# A nanobody against ribosomal protein bS20

The surface covered by this nanobody was mostly helical and rich in arginine, with a few nonpolar and acidic side chains among the positive charges. It belonged to the small ribosomal subunit protein bS20 from the PVC group of bacteria.

Target sequence: MPNLKGAKKRMRSSLRKREQNKGVSSKVKTLRREAMETLESGTDEKRDEVYRAYCSALDRAAKKGVIKKNTASRRKRRMAERIRRVGA

Starting nanobody: QVQLQESGGGLVQPGGSLRLSCAASGSISSRYYLGWYRQAPGKQREQVATITGGGKTNYADSVKGRFTISRDNAKNTVYLQMNSLKPEDTAVYYCNAIRFRYDDSDEESWGQGTQVTVSS

Backbone model:
């Protein structure tokens, strides 16, 4: 097993980065599902709370390169449009 | 994409009542945001009443206390009960359905409309 120390370090770093990115992506998916649920039955207060959390998760995902910045902006805008429509 | 068909319009005297129905061609689920809109001649289409998948309703100020929106998901139908009708309620009434989609490709459907005329 030549280069075991270097290979183990690189493998641990790669696994940690992959898990962090999976966690970021998973949080975006969870908050998007929750935001969609608030469109169906949430209060205006809960809807705004979840929207802010969703936007934060999208911005973090964009900063880490998990999604493109334009994708994050579009998803925020589209969710805001739905919220405005339901709240009207 | 669902197709919508309104019915129940007609001629009614001031103070009268009508019940509009909107039949959907497919299953309407809690993802569907449903509504009634109206357009009088020479005016812009306006929101009359809406109902979320969870049953939260909103009404235009001009119809509050007189109109009631409801949905029957088992019958794939949305209703507008209109009481205490006034001449200014005269318009073509449209059913609207928006399906909120997870992938942001929301679908919006409109019915062809049903005429409501409130006249002496």
């Amino acid at each position: 097993m030549p280069n075991l120390k270097g290979a183990k370090k690189r493998m641990r770093s790669s696994l940690r980065k992959r898990e962090q990115n999976k966690g970021v992506s998973s949080k975006v998916k969870t908050l998007r599902r929750e935001a969609m649920e608030t469109l169906e039955s949430g209060t205006d207060e809960k809807r705004d709370e979840v929207y802010r959390a969703y936007c934060s998760a999208l911005d973090r995902a964009a900063k880490k390169g998990v999604i493109k910045k334009n994708t994050a902006s579009r998803r925020k805008r589209r969710m805001a449009e739905r919220i405005r429509r339901v709240g009207a | 994409q669902v197709q919508l068909q309104e019915s129940g319009g007609g001629l009614v005297q001031p103070g009268g009542s009508l019940r509009l129905s909107c039949a959907a061609s497919g299953s309407i689920s809690s993802r569907y945001y449903l509504g009634w809109y109206r357009q009088a001649p020479g005016k812009q289409r306006e929101q009359v009443a809406t109902i979320t998948g969870g049953g939260k309703t909103n009404y235009a100020d001009s119809v509050k206390g007189r109109f009631t929106i409801s949905r029957d998901n088992a019958k794939n139908t949305v209703y507008l009960q209109m009481n205490s009708l006034k001449p200014e309620d005269t318009a073509v009434y449209y059913c609207n359905a928006i399906r909120f989609r997870y992938d942001d490709s929301d679908e919006e459907s409109w019915g062809q409309g049903t005429q409501v005329t409130v006249s002496s």

Numbering runs sequentially along each chain, without an antibody scheme. All structures and the effects of all replacements were inferred by computational prediction, and none was measured.

At the start, the binder's CDR1 and CDR2 loops lay around target E40 and the end of the target chain. CDR3 set F100 and Y102 against the helices, while its D104, D106 and E108 paired with target arginines. Each new design was made from the best design so far.

## CDR3 and its neighbors along the helices

Following Y102->F, the nanobody was predicted to bind more strongly. The tyrosine had rested on target R32 and hydrogen-bonded to the backbone of K29, whereas phenylalanine lay against target K29, R32, R33 and M36. Lysine and arginine have long hydrocarbon stems, which probably joined the methionine in favoring a less polar ring. Contacts shifted elsewhere too, with binder R31 losing its salt bridge to target E40. F102 was carried forward.

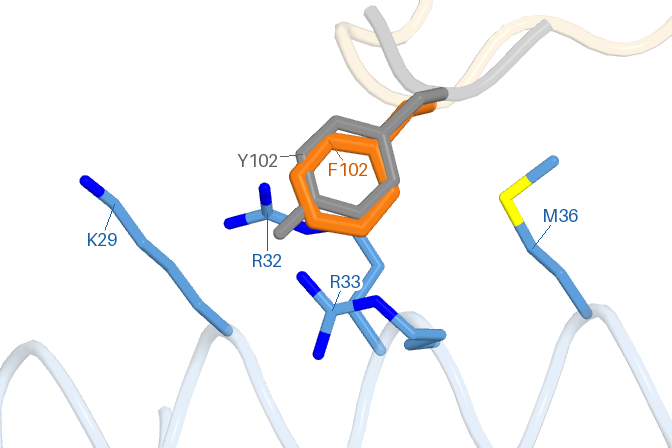
Y102->F beside target K29, R32, R33 and M36, with the old side chain gray, the new one orange and target residues blue. Each close-up shows one of several predicted models, with close polar atoms joined by dashes; a bond that most other predictions lack is treated as absent in the text.

The model suggested that F102->I with D106->E left affinity far lower than before. The pair removed the ring lying on the helix and lengthened the acid that had bridged to target R82. No reliable arrangement of the complex emerged, so the new contacts were unknown, and this design alone could not divide the blame.

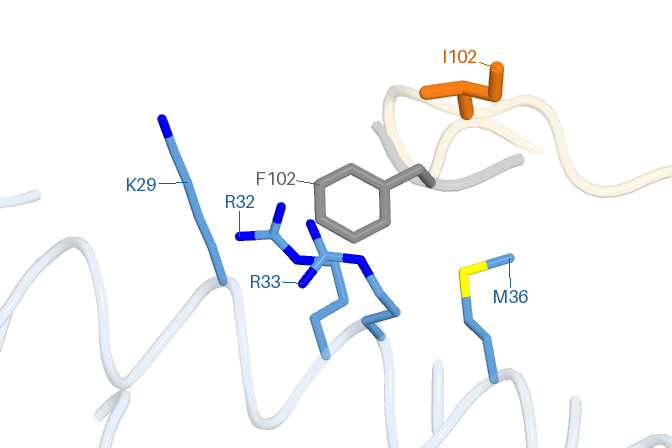
F102->I laid onto the earlier design's pose, near target K29, R32, R33 and M36.

Taken together, N58->T and I98->L appeared about neutral for predicted binding. Binder N58 had rested against target G87, while threonine only grazed V86 and A88. Leucine leaned on target R85 as isoleucine had, as might be expected of nonpolar side chains of equal size. Binder T52 and G54 gained hydrogen bonds to the target backbone, and T50 lost one. Neither replacement was kept.

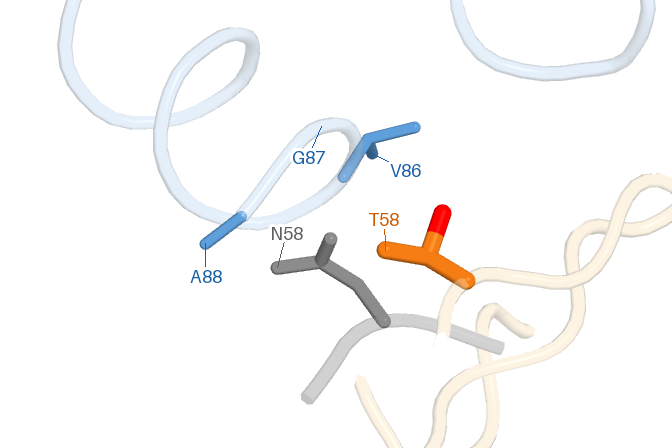
N58->T near target V86, G87 and A88.

The N96->H change seemed to hurt predicted binding badly. Both asparagine and histidine hydrogen-bonded to target R85. Elsewhere, binder T50 lost a hydrogen bond and D104 gained one. The bulkier ring may have fitted poorly at the base of CDR3, but the contacts did not explain so large a loss.

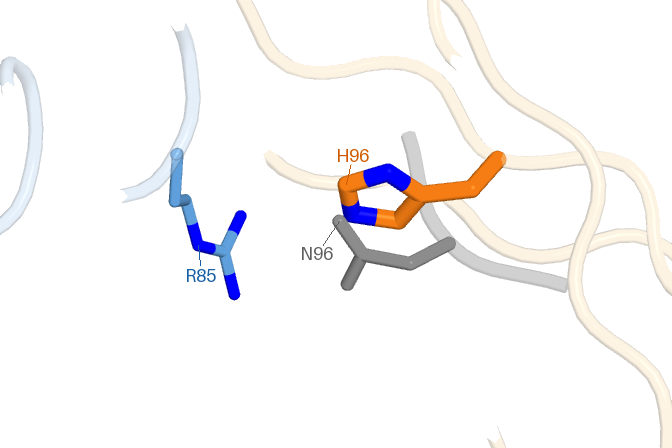
N96->H beside target R85.

Following F102->I alone, the nanobody was predicted to bind more weakly. Isoleucine touched target R32 and made a backbone hydrogen bond with it, but gave up K29, R33 and M36. A short, branched side chain apparently could not cover what the flat ring had. The loss was milder than with D106->E included, suggesting that the longer acid had done harm of its own.

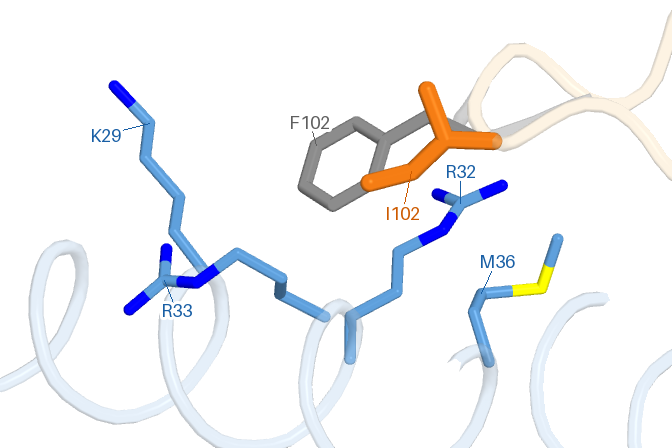
F102->I against target K29, R32, R33 and M36.

## Around target R82 and R85

The model suggested that N96->K with I98->D left affinity much lower, and it gave no dependable placement of the binder. Both original residues had engaged target R85, one by a hydrogen bond and one by packing. Lysine may have repelled that arginine, and aspartate, although opposite to it in charge, removed a nonpolar surface. Their effects could not be separated.

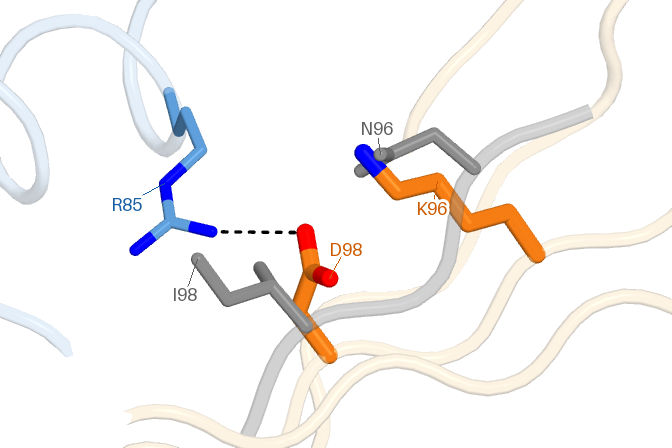
N96->K and I98->D around target R85.

As a pair, K56->S and F100->E appeared to disfavor modelled binding strongly. Binder K56 had been near the like charge of target R47, while F100 had nestled among target L39, R82, R85 and V86. The new complex was too uncertain to interpret. Putting a carboxylate against leucine and valine was a plausible cost, though the serine could also have contributed.

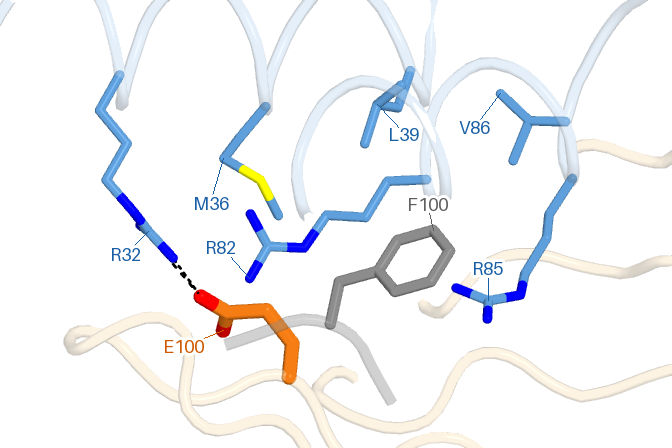
F100->E among target R32, M36, L39, R82, R85 and V86.

The D106->Q change seemed to do great harm to predicted affinity, and the binder no longer had a well-defined position. Aspartate had formed a salt bridge with target R82. Glutamine is both neutral and longer, so the damage could have come from charge, reach or both. The best design so far still carried only Y102->F.

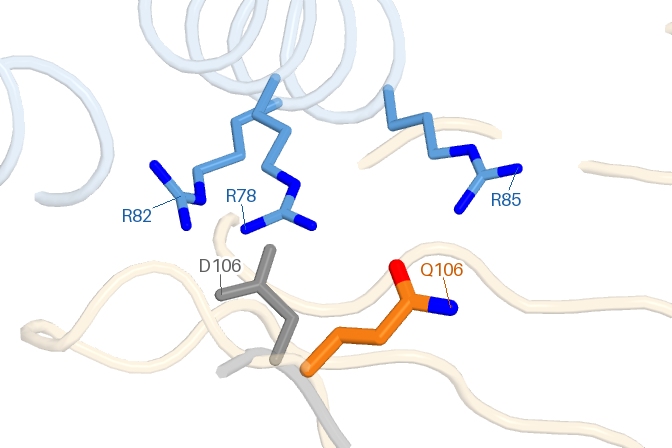
D106->Q near target R78, R82 and R85.

## CDR1, CDR2 and the surface near target E40

Following I28->F and Y33->F, the nanobody was expected to bind more strongly. Binder position 28 had no lasting contact with the target before or after. At position 33, tyrosine had touched target L39 and V86, and phenylalanine touched R85 and V86. Binder T52 also regained its hydrogen bond to the backbone of target E40, while a few other contacts lapsed. Dropping the hydroxyl may have suited this partly nonpolar patch, or F28 may have shaped the loop. Both replacements were carried forward.

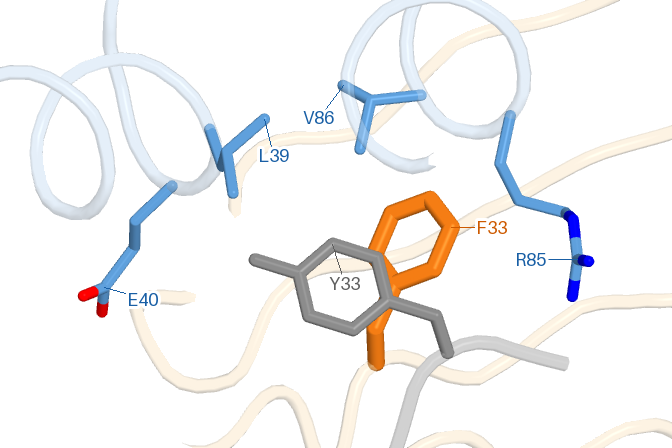
Y33->F near target L39, E40, R85 and V86.

The model suggested that G53->I with D104->N left affinity far below that of the best design so far. Isoleucine pressed against target E40, which glycine had hardly reached. Binder D104 had formed salt bridges with target R74, R75 and R82; asparagine still lay on R78 but offered only hydrogen bonds to R32 and R82. Losing a negative charge among arginines was a likely cost, although replacing the flexible glycine may also have strained CDR2.

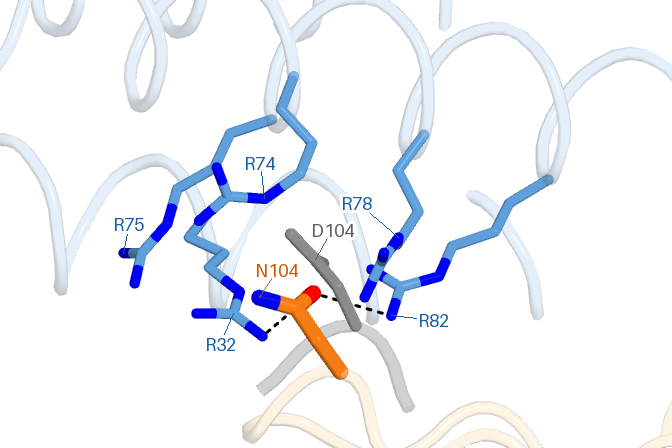
D104->N among target R32, R74, R75, R78 and R82.

In combination, T52->K and R101->E appeared highly unfavorable for predicted binding. Threonine's hydrogen bond to the backbone of target E40 disappeared, and lysine lay against target V86 with its charge near R47, a possible source of repulsion. Binder position 101 kept its backbone hydrogen bond to target R82, but the new glutamate found no salt bridge despite the many arginines.

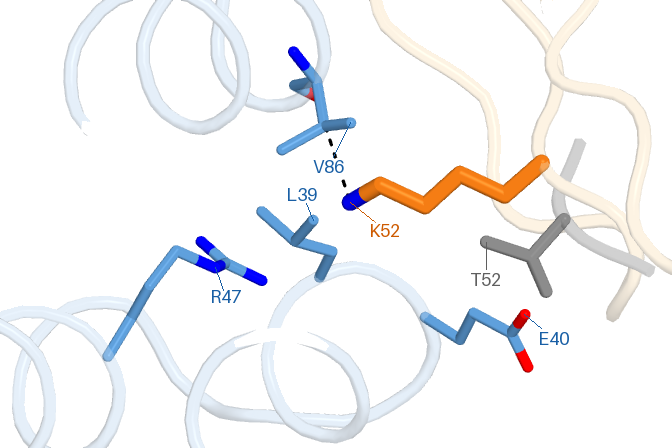
T52->K near target L39, E40, R47 and V86.

## The CDR3 acids and the CDR2 glycines

The F102->Y and E108->W changes seemed to hurt computed affinity. The restored tyrosine held only target R32, losing phenylalanine's wider coverage. Tryptophan lay against target R85 where glutamate had made a salt bridge. Since tyrosine had already fared worse than phenylalanine here, the effect of the tryptophan remained unclear.

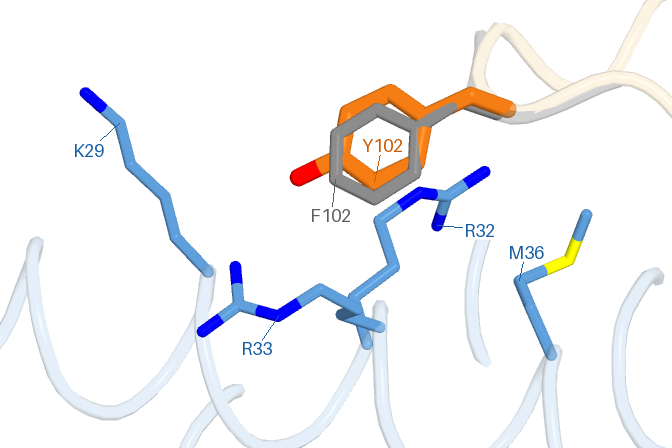
F102->Y beside target K29, R32, R33 and M36.

Following G54->N and D106->Y, the nanobody was predicted to bind far more weakly, with no trustworthy bound structure. Binder G54 had only brushed target E40, whereas D106 had paired with target R82. The result fitted a need for that aspartate, without ruling out a cost from adding a side chain to the CDR2 turn.

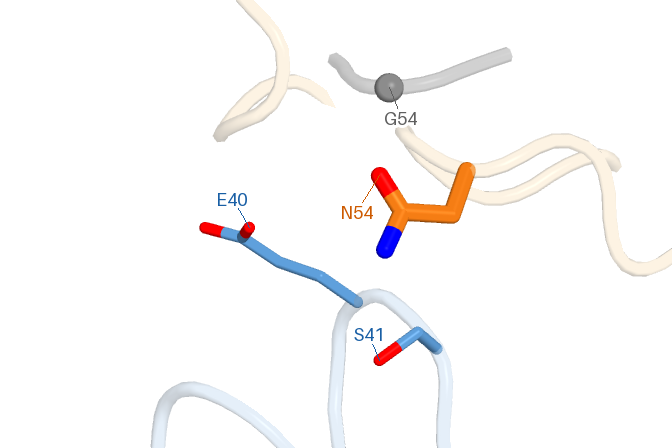
G54->N near target E40 and S41.

The model suggested that F102->I with D104->E lowered affinity. Isoleucine kept target R32 and M36 but lost K29 and R33. Glutamate preserved the charge at binder position 104 yet lost its salt bridges, merely skimming target R78 and R82, while binder D103 gained a bridge to target R32. Isoleucine alone had already been unfavorable, so glutamate's share was uncertain.

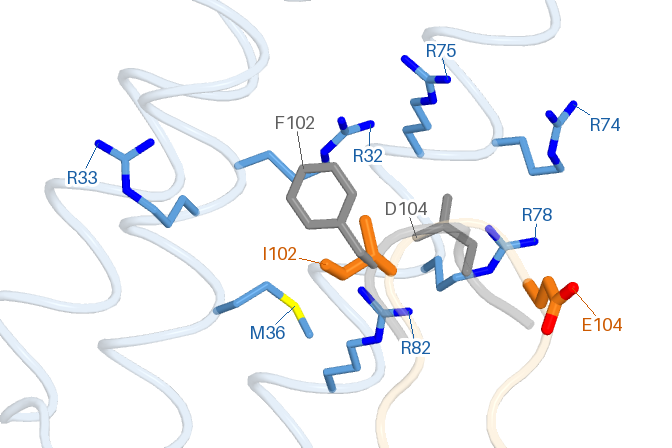
F102->I and D104->E with target R32, R33, M36, R74, R75, R78 and R82.

Taken on its own, G53->D appeared to disfavor predicted binding. Where glycine had made slight contact with target E40, aspartate brought a second negative charge close, and binder T52 lost its hydrogen bond to that residue's backbone. Local repulsion probably outweighed the contacts gained elsewhere. Even a strongly basic target can have spots that do not suit an acid.

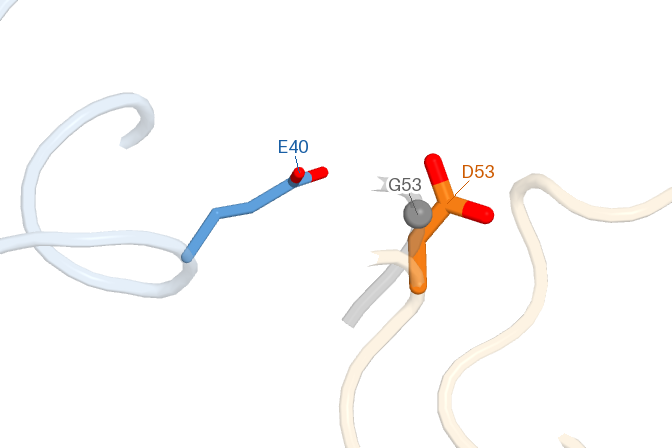
G53->D beside target E40.

The D104->Y and D106->Q changes seemed to hurt modelled binding severely, leaving the binder's placement unresolved. Together they removed the acids that had paired with target R74, R75 and R82. D106->Q had caused a large loss by itself, so little could be learned about the tyrosine.

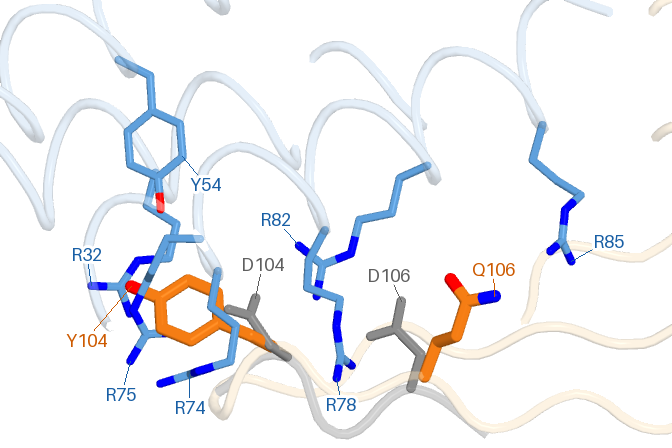
D104->Y and D106->Q laid onto the earlier design's pose, with target residues including R74, R75, R78 and R82.

Following D106->E and E108->Q, binding was expected to be much weaker, and the new contacts could not be assigned with confidence. The original acids had bridged to target R82 and R85, respectively. Neutralizing binder E108 may have mattered, but both designs containing E106 had now fared very poorly, hinting that aspartate's length counted as well as its charge.

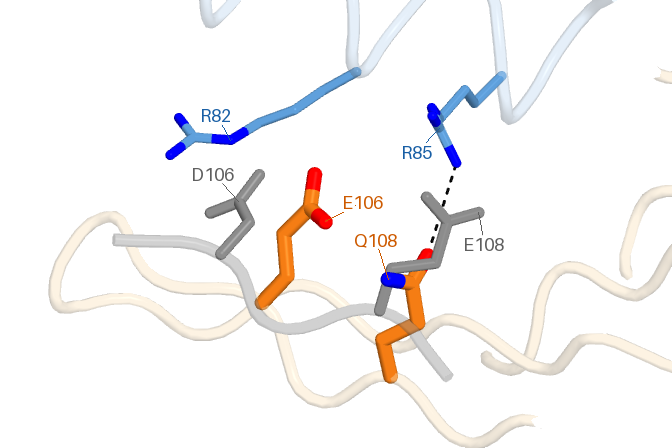
D106->E and E108->Q near target R82 and R85.

The model suggested that D103->R left affinity lower than before. Neither side chain made much contact: aspartate had grazed target R75, and arginine grazed target R32. However, neighboring binder D104 lost its salt bridges to target R75 and R82 and its packing against R78. The added positive charge probably acted indirectly, unsettling the acidic loop.

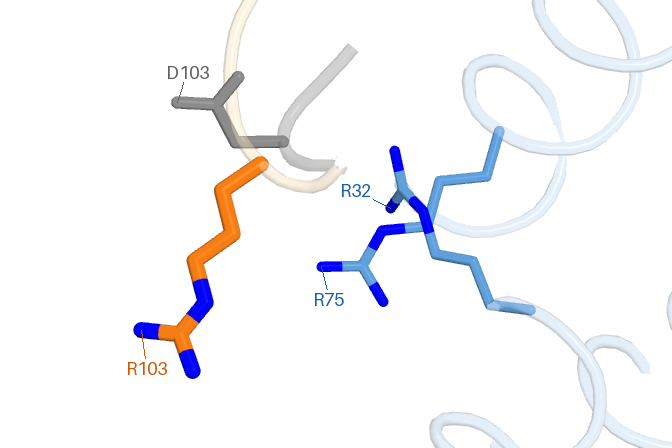
D103->R near target R32 and R75.

Taken together, I98->L and E107->D appeared to favor predicted binding, and both were kept. Leucine rested on target R85 just as isoleucine had, and neither acid at binder position 107 held a consistent contact, so the contacts did not explain the gain. I98->L had earlier been part of a neutral pair, but neither replacement was tested alone.

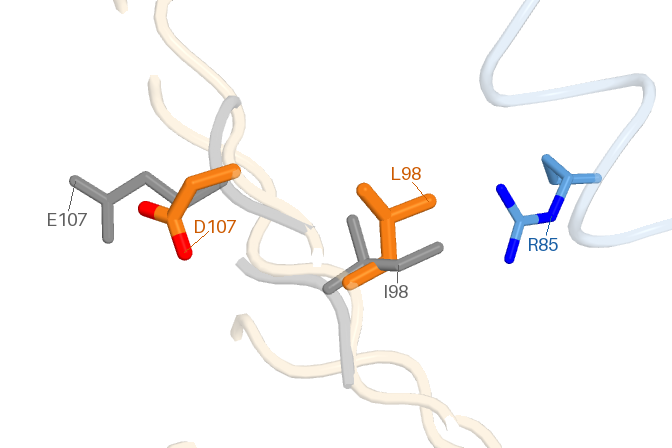
I98->L and E107->D with target R85.

## The whole interface

The best design overall carried I28->F, Y33->F, I98->L, Y102->F and E107->D. It was predicted to bind far better than the starting nanobody, with a confidently modelled interface.

Final nanobody: QVQLQESGGGLVQPGGSLRLSCAASGSFSSRYFLGWYRQAPGKQREQVATITGGGKTNYADSVKGRFTISRDNAKNTVYLQMNSLKPEDTAVYYCNALRFRFDDSDDESWGQGTQVTVSS

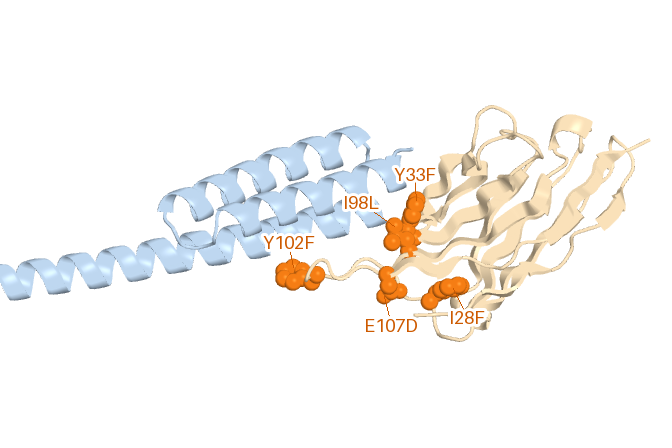
The final complex, with the target pale blue, the binder pale orange and side chains that differ from the start as orange spheres.

## What this target wanted from a binder

The predictions favored a CDR3 that combined aromatic packing with well-placed acids. Phenylalanine at binder position 102 covered target K29, R32, R33 and M36, and did better than tyrosine or isoleucine. Binder F100 and F33 covered the patch around target V86. Binder D104 paired with target R75 and R82, and D106 with R82; every design that replaced D106 fared far worse.

Target R85 was held by a salt bridge from binder E108, a nonpolar side chain at 98 and hydrogen bonds from Y37 and N96, where asparagine was much preferred to histidine. Near target E40, the favored binder kept its small T52, G53 and G54, although only position 53 was tested alone.

The predictions argued against an acid beside target E40, an arginine at binder position 103 and the loss of aspartate at 106. Less directly, through paired replacements, they also argued against charge at binder positions 52, 96, 98 and 100, and against neutralizing D104 or E108.